The target is an antitoxin from Burkholderiaceae, possibly a single domain of it: MATIAFHPSGVAHPRQAEFAILEQLLATRVRSGADLAELASARVDVGVIDRLSERGLKSDELAFIIPRRTLSHRRQAHERLSPEESDKAIRLARIVAQASATFGDPDKAMAWLRSGLQRFGGRTSLDMASTEHGARLVEEALTQIDEGYFA

The starting design is a 73-residue minibinder: EEEKYEEVKRLLEKYKDKYPEMVKSFADYLLAFQDAIDPGYRERILRFMEEESKKFPEEEREAMLRMTRILAR

Folding the sequences together gives this model.
């Protein structure tokens, strides 16, 4: 039996859904990892913080990207995130997009991201995402879930 | 705890070819949450599985809920 695209239901393939969510969060086109590296160098607009918050992330979950006072200053001065802040924002946005696509439901994605897991020593995936290595482990876990239990 | 996990694994293998979409859905949740330790996670997972079961025909739904109840014991 040939695989049929999700045309009749209007549901894109999981990878396309992930990229669509990522593009919405970052407010820019994303076709490759090279686009993400370029965006970090060109610095992300502070609006990414608002868009992550609209997805249900709380202020204490976003604080590792940029301190609250610094964010207020950036908004007042009409400045973009620094390159380091941009990298952190992109990293979290990737994880949120990947989780949303993997679970197909925003409530389930957030519930997983906030669950303390033994595989992370009891830490949540959102907490792990505050570091580069932790975020990589979260991305690997989501990929394993997407590949399936019997893979 | 290991006994009920093994019982569910046997049921997943039994249903794998017959109900592939239901098995994938259940097994993905198991893989995602099996090592969760936060308070209330069990109740949250059970609620998600009950809601997800409504997407399936009655026979698959009953099989899915049976496995969910085994995990809840």
């Amino acid at each position: 039996m040939a695989t049929i695209a999700f045309h009749p239901s209007g549901v894109a393939h999981p990878r396309q859904a992930e990229f669509a969510i990522l593009e919405q969060l970052l407010a820019t086109r994303v076709r490759s990892g090279a686009d993400l590296a370029e965006l970090a160098s060109a610095r992300v607009d502070v609006g990414v913080i608002d868009r992550l918050s609209e997805r249900g992330l709380k202020s204490d979950e976003l604080a590792f990207i940029i301190p609250r006072r610094t964010l207020s200053h950036r908004r007042q001065a009409h400045e973009r995130l620094s390159p380091e802040e941009s990298d952190k924002a992109i990293r979290l946005a990737r994880i949120v997009a990947q989780a949303s696509a993997t679970f197909g439901d925003p409530d389930k994605a957030m519930a997983w991201l906030r669950s303390g897991l033994q595989r992370f020593g009891g830490r949540t995936s959102l907490d792990m995402a505050s570091t580069e290595h932790g975020a990589r482990l979260v991305e690997e876990a989501l990929t394993q879930i997407d590949e399936g239990y019997f893979a | 705890e290991e006994e009920k996990y093994e019982e569910v694994k046997r049921l997943l293998e039994k249903y794998k070819d017959k109900y592939p979409e239901m098995v994938k859905s259940f097994a993905d949740y198991l893989l995602a949450f099996q090592d969760a330790i936060d308070p209330g996670y069990r109740e949250r997972i059970l609620r998600f599985m009950e809601e997800e079961s409504k997407k399936f025909p009655e026979e698959e739904r009953e099989a899915m809920l049976r496995m969910t109840r085994i995990l809840a014991r």

The site comprises helical residues, including Phe103, Lys108, Ala111, Trp112, Ile145 and Asp146, and loops around Ser115 to Arg119 and Gly148 to Ala151. Residues numbered above 100 are always the target's, and the rest are the binder's. All structures and binding effects here come from computation, not experiment. Each design is compared with the template, the best design so far.

Problem: What does Ala32→Ile do in the binder's second helix?

Solution: The design is far inferior by the score. Ala32 packs against the target's Phe103 and Ile145, with backbone hydrogen bonds to Trp112 and Arg119. Isoleucine yields no reliable pose, perhaps because this arrangement leaves little room for it.

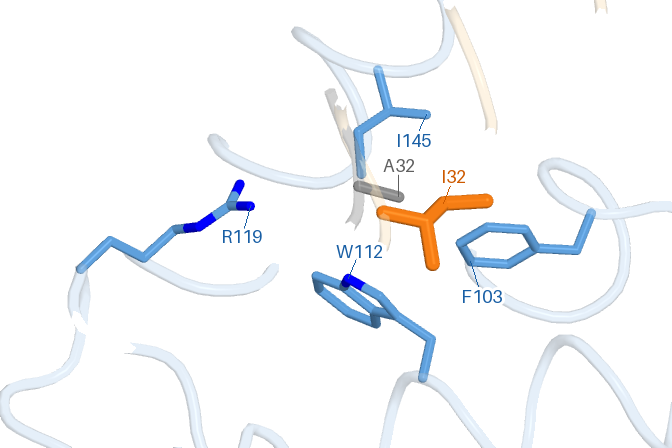
Ala32→Ile, overlaid on the template's pose near Phe103, Trp112 and Ile145, with the old side chain gray, the new one orange and target residues blue. Dashes in these pictures mark polar contacts in a single prediction; the text follows the consensus of the predictions, so the two can differ.

Problem: How does Asp38→Trp fare in the loop after that helix?

Solution: By the score, it is greatly inferior. Asp38 rests on Ser115 and hydrogen-bonds to the Gly116 backbone. Tryptophan leaves the placement uncertain, and its bulky ring may be a poor substitute for a small polar group.

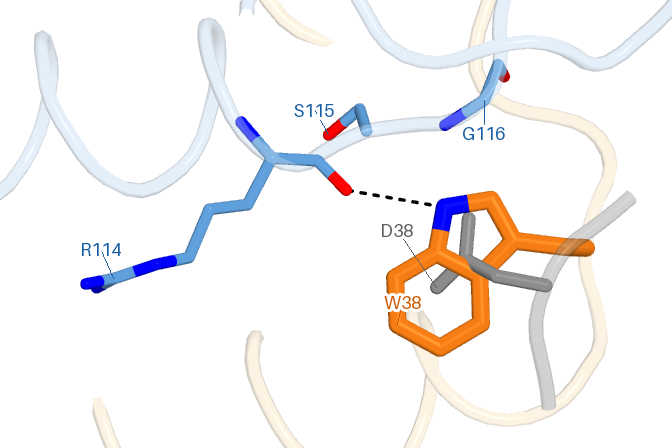
Asp38→Trp beside the target's Arg114, Ser115 and Gly116.

Problem: What follows from Glu52→Asp in the third helix?

Solution: This design is superior by the score and becomes the template. Both acids form a salt bridge with Lys108. Elsewhere, Lys24 gains a salt bridge with Asp146, while Asp28 comes close to that same negative charge. The shorter side chain may shift how the binder sits.

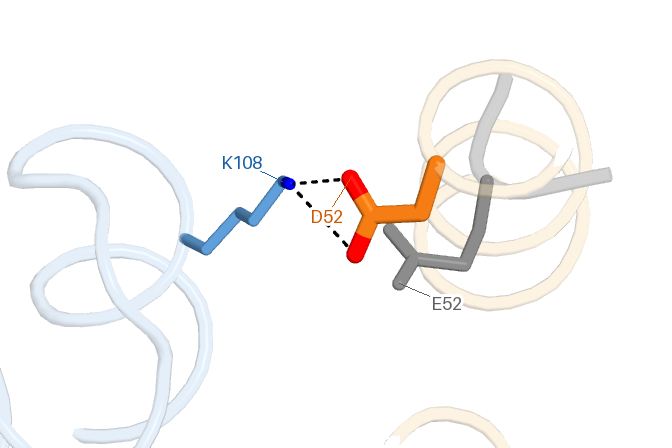
Glu52→Asp with the target's Lys108.

Problem: What about Ala36→Thr in the loop?

Solution: The score is about level, so the template stays. Alanine only grazes Gly116, Leu117 and Gln118, whereas threonine hydrogen-bonds to Ser115 and the Gly116 backbone. Neighboring Ile37 trades Leu117 for Gly122, and the rearrangement brings no net benefit.

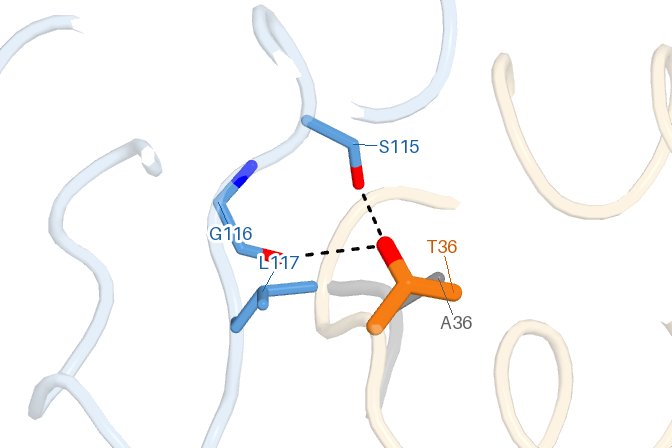
Ala36→Thr near Ser115, Gly116 and Leu117.

Problem: How does the third helix respond to Arg44→His?

Solution: The result is far inferior by the score. Arginine brushes Asp107 and Ala111, and histidine keeps no consistent contact. So small a contact loss does not explain so large a drop.

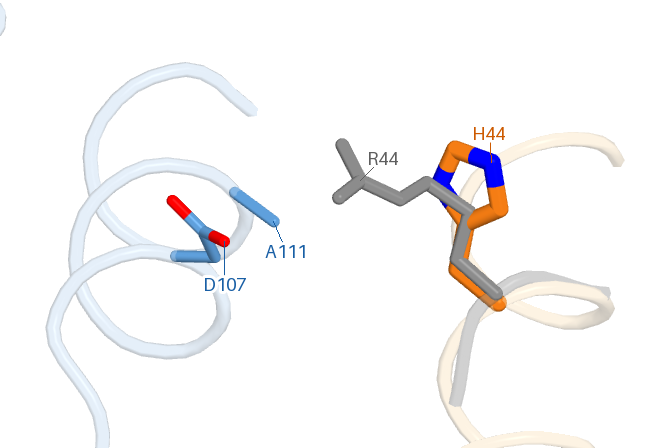
Arg44→His near Asp107 and Ala111.

Problem: And Arg44→Gln?

Solution: It roughly ties with the template and is not kept. Glutamine just reaches Ala111 and leaves Asp107, suggesting that a positive charge is dispensable here.

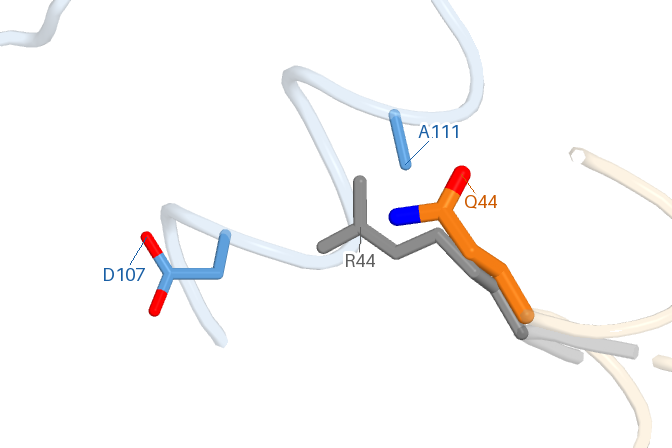
Arg44→Gln near Asp107 and Ala111.

Problem: What happens with Phe48→Leu, also in the third helix?

Solution: The score marks it as much inferior. Phenylalanine lies against Lys108 and Ala111, while the leucine design has no dependable pose. Keeping the position hydrophobic is apparently not enough.

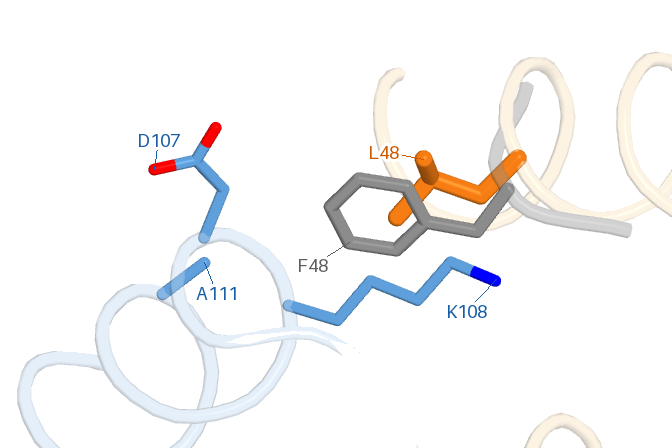
Phe48→Leu near Asp107, Lys108 and Ala111.

Problem: What is the effect of Tyr41→Phe, which removes a hydroxyl from the third helix?

Solution: This design is far inferior by the score. Both rings pack against Ala111, Trp112 and Ser115, so the contacts leave the difference unexplained.

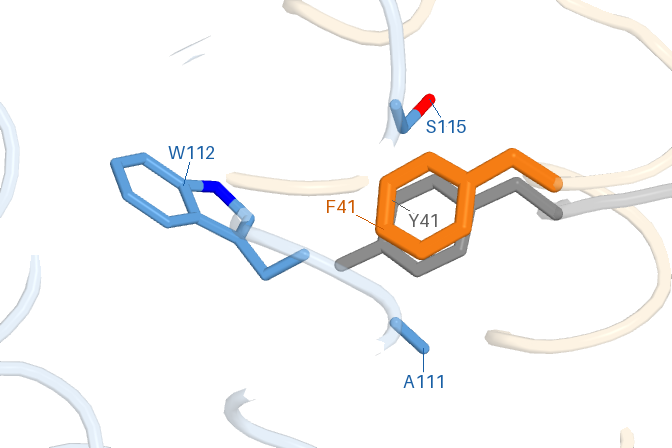
Tyr41→Phe against Ala111, Trp112 and Ser115.

Problem: What does Asp28→Gln do in the second helix?

Solution: Superior by the score, it becomes the new template. Aspartate packs on Ile145 but sits near the like-charged Asp146. Glutamine keeps the packing and hydrogen-bonds to the Asp146 backbone, plausibly replacing repulsion with attraction. Lys24 loses its salt bridge, while Lys9 gains contact with Phe150 and Ala27 with Gly148.

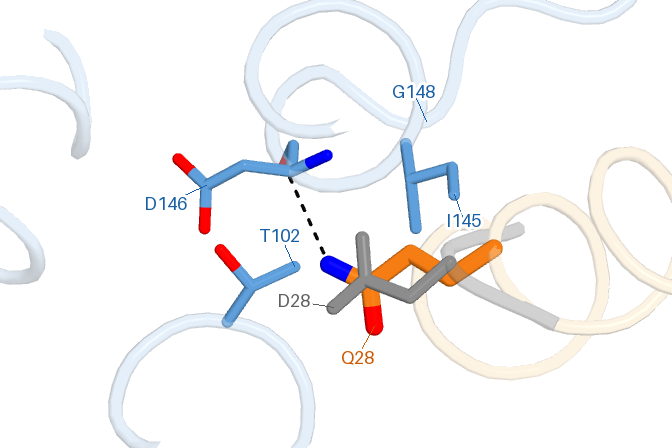
Asp28→Gln near Ile145, Asp146 and Gly148.

Problem: How does Leu31→Val compare, one turn along?

Solution: The score hardly moves, and leucine stays. Both residues pack on Ile145, and valine also meets Gly148. Added contacts elsewhere, including a Lys9 hydrogen bond to the Ala151 backbone, bring no clear advantage.

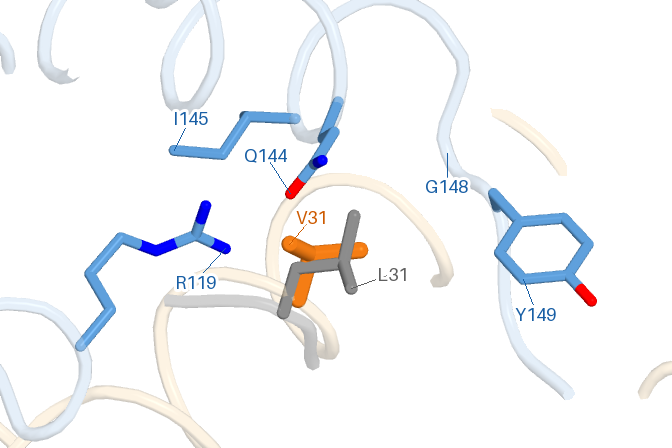
Leu31→Val near Gln144, Ile145 and Gly148.

Problem: What comes of Asp35→Tyr at the end of the second helix?

Solution: It is far inferior by the score. Asp35 packs on Leu117 and Arg119, hydrogen-bonds to the backbone of Gln118 and Arg119, and forms a salt bridge with Arg119. Tyrosine gives no trustworthy pose, probably because a large neutral ring cannot reproduce this network.

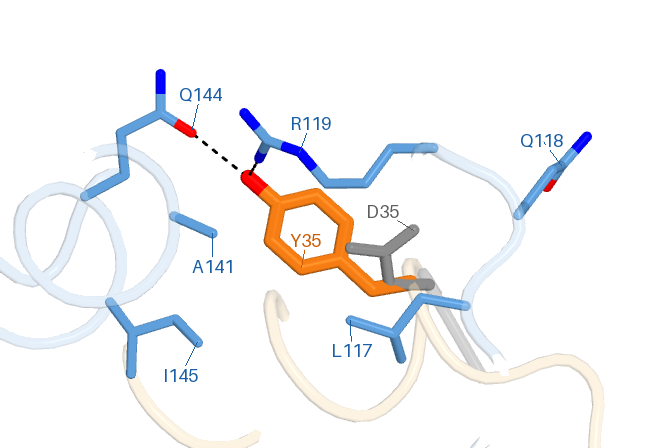
Asp35→Tyr near Leu117, Gln118 and Arg119.

Problem: Where does Arg44→Lys stand?

Solution: About even by the score, it is not adopted. Like glutamine, lysine only skims Ala111. All three tolerated residues are long and flexible, which may suit this position better than histidine's ring.

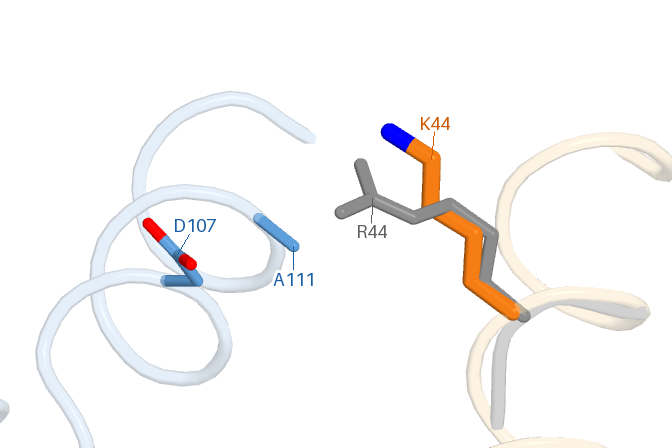
Arg44→Lys near Asp107 and Ala111.

Problem: What does a positive charge do in Gln28→Arg?

Solution: The design scores much like the template, which remains. Arginine keeps the Ile145 packing and exchanges the backbone hydrogen bond for a salt bridge with Asp146. Avoiding a negative charge here seems to matter more than supplying a positive one.

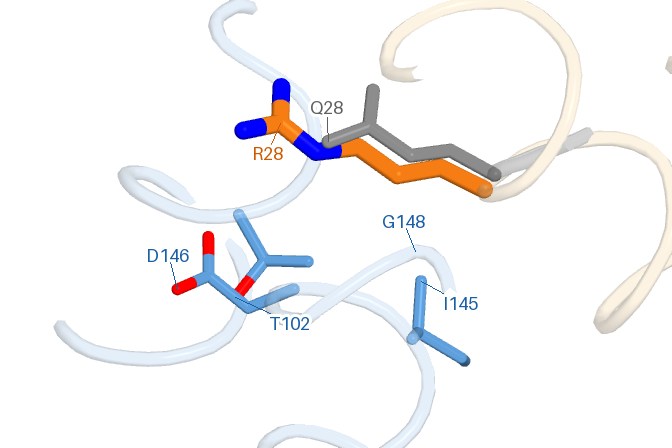
Gln28→Arg near Ile145 and Asp146.

Problem: How does Tyr41→Phe fare now that the template carries Gln28?

Solution: It is inferior by the score, though less severely than before. The ring still meets Ala111, Trp112 and Ser115, and Lys9 loses contact with Phe150. The two results suggest that the hydroxyl matters, without revealing why.

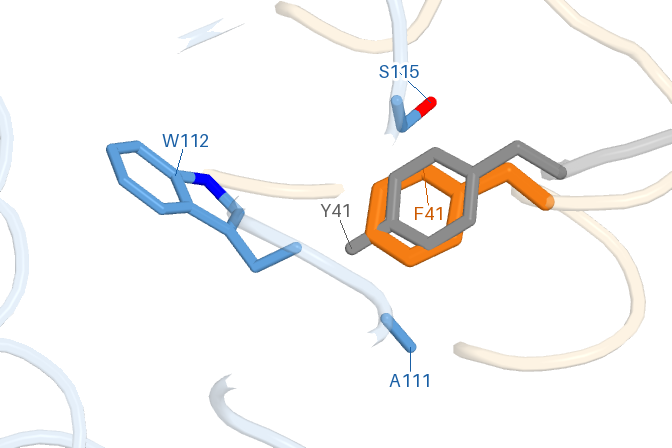
Tyr41→Phe against Ala111, Trp112 and Ser115.

Problem: What does Ala32→Ile do alongside Asp52 and Gln28?

Solution: Here it is superior by the score and becomes the template. Ala32 by now only grazes Trp112, whereas isoleucine packs against Phe103, Trp112 and Ile145. Gln28 gains a hydrogen bond to the Ile145 backbone and Leu31 meets Gln144, though Ile37 loses its backbone bond with Gly116 and Lys9 leaves Phe150. The earlier edits may have opened hydrophobic space that the starting design lacked.

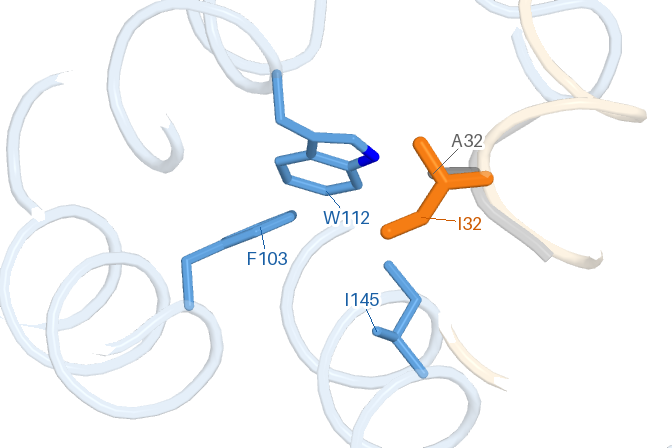
Ala32→Ile among Phe103, Trp112 and Ile145.

Problem: What follows from Ala36→Ser in the loop?

Solution: By the score it is inferior. Serine replaces alanine's faint contacts with a hydrogen bond to Ser115. Ile37 regains its Gly116 backbone bond and again trades Leu117 for Gly122. As with threonine, extra hydrogen bonds do not help, perhaps because the Leu117 packing is lost.

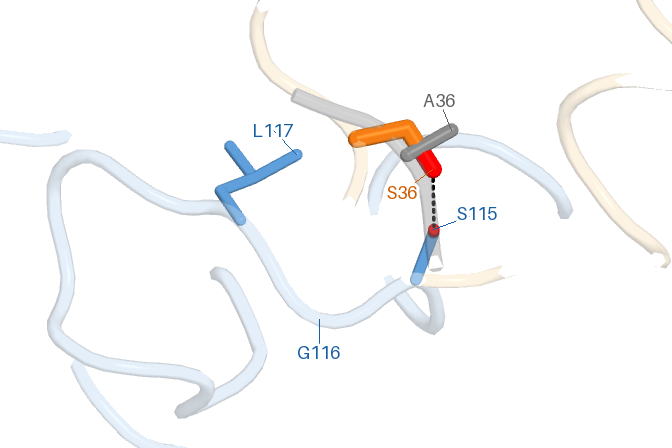
Ala36→Ser near Ser115, Gly116 and Leu117.

Problem: What about Lys24→His in the second helix?

Solution: The design is greatly inferior by the score. Lysine lightly touches Asp146, Glu147 and Gly148, and histidine gives no settled pose. Losing a positive charge near two acids may contribute, but such faint contacts make that uncertain.

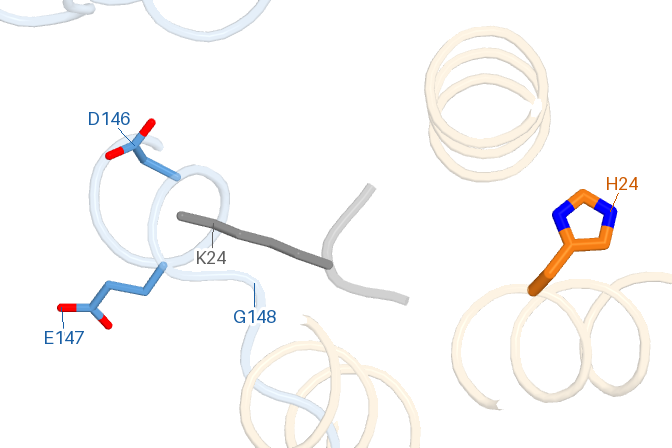
Lys24→His, overlaid on the template's pose near Asp146, Glu147 and Gly148.

Problem: How does Asp35→Tyr fare with Ile32 present?

Solution: Again it is far inferior by the score. Of aspartate's network, only the backbone-to-backbone bond with Gln118 survives, and Gln34 loses its own bond to that residue. This points to the carboxylate as an anchor.

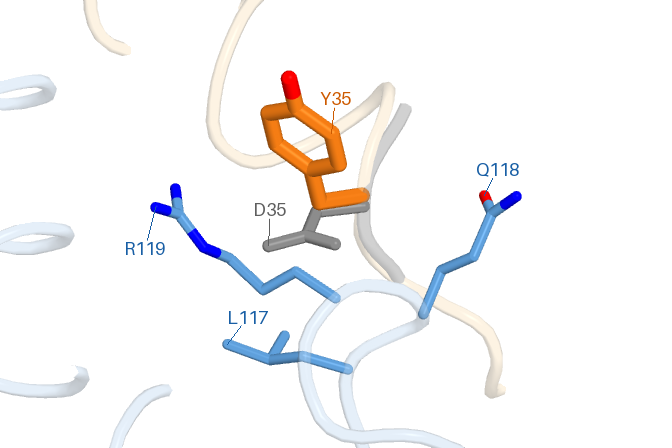
Asp35→Tyr near Leu117, Gln118 and Arg119.

Problem: What does Phe48→Glu do in the third helix?

Solution: The score is essentially unchanged, and phenylalanine stays. Both side chains pack on Lys108. Arg44 gains packing on Ala111 and Lys9 on Phe150, while Ile32 loses Trp112. Glutamate's charge may suit the nearby lysine, although no salt bridge appears. Leucine was tried on an earlier template, so the two edits are not directly comparable.

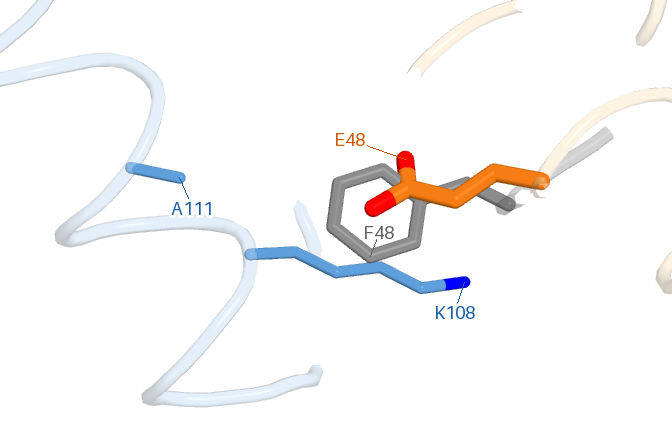
Phe48→Glu near Lys108 and Ala111.

The best design carries Glu52→Asp, Asp28→Gln and Ala32→Ile. It is far superior to the start by the score, and its interface is predicted with confidence: EEEKYEEVKRLLEKYKDKYPEMVKSFAQYLLIFQDAIDPGYRERILRFMEEDSKKFPEEEREAMLRMTRILAR

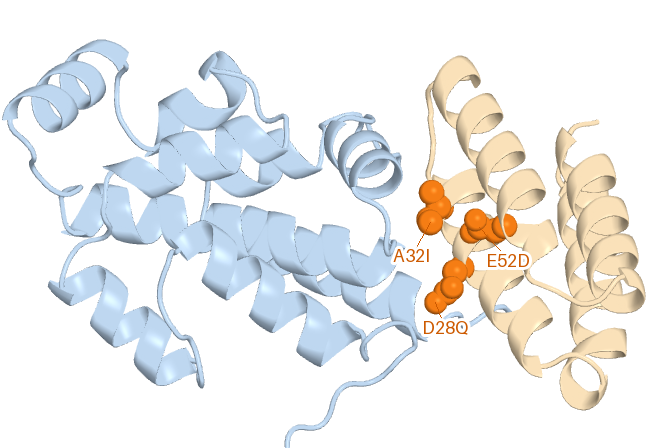
The final complex, with the target pale blue, the binder pale orange and the side chains that differ from the start as orange spheres.

The predictions favor a hydrophobic center bordered by polar anchors. At the center, binder position 32 takes isoleucine against the target's Phe103, Trp112 and Ile145, a benefit seen only with Asp52 and Gln28 in place. Leucine or valine at 31 covers Ile145, while Leu12, Val23 and Ala27 meet Phe150. Around these, the preferred residues are aspartate at 35 for Arg119 and its loop, aspartate at 52 for Lys108, glutamine or arginine at 28 beside Asp146, and tyrosine at 41 against Ala111, Trp112 and Ser115.

The predictions also favor keeping Lys24, Asp38 and a long, flexible residue at 44, with phenylalanine or glutamate at 48. They weigh against an acid at 28, bulky aromatics at 35 or 38, histidine at 24 or 44, phenylalanine at 41, serine at 36 and leucine at 48.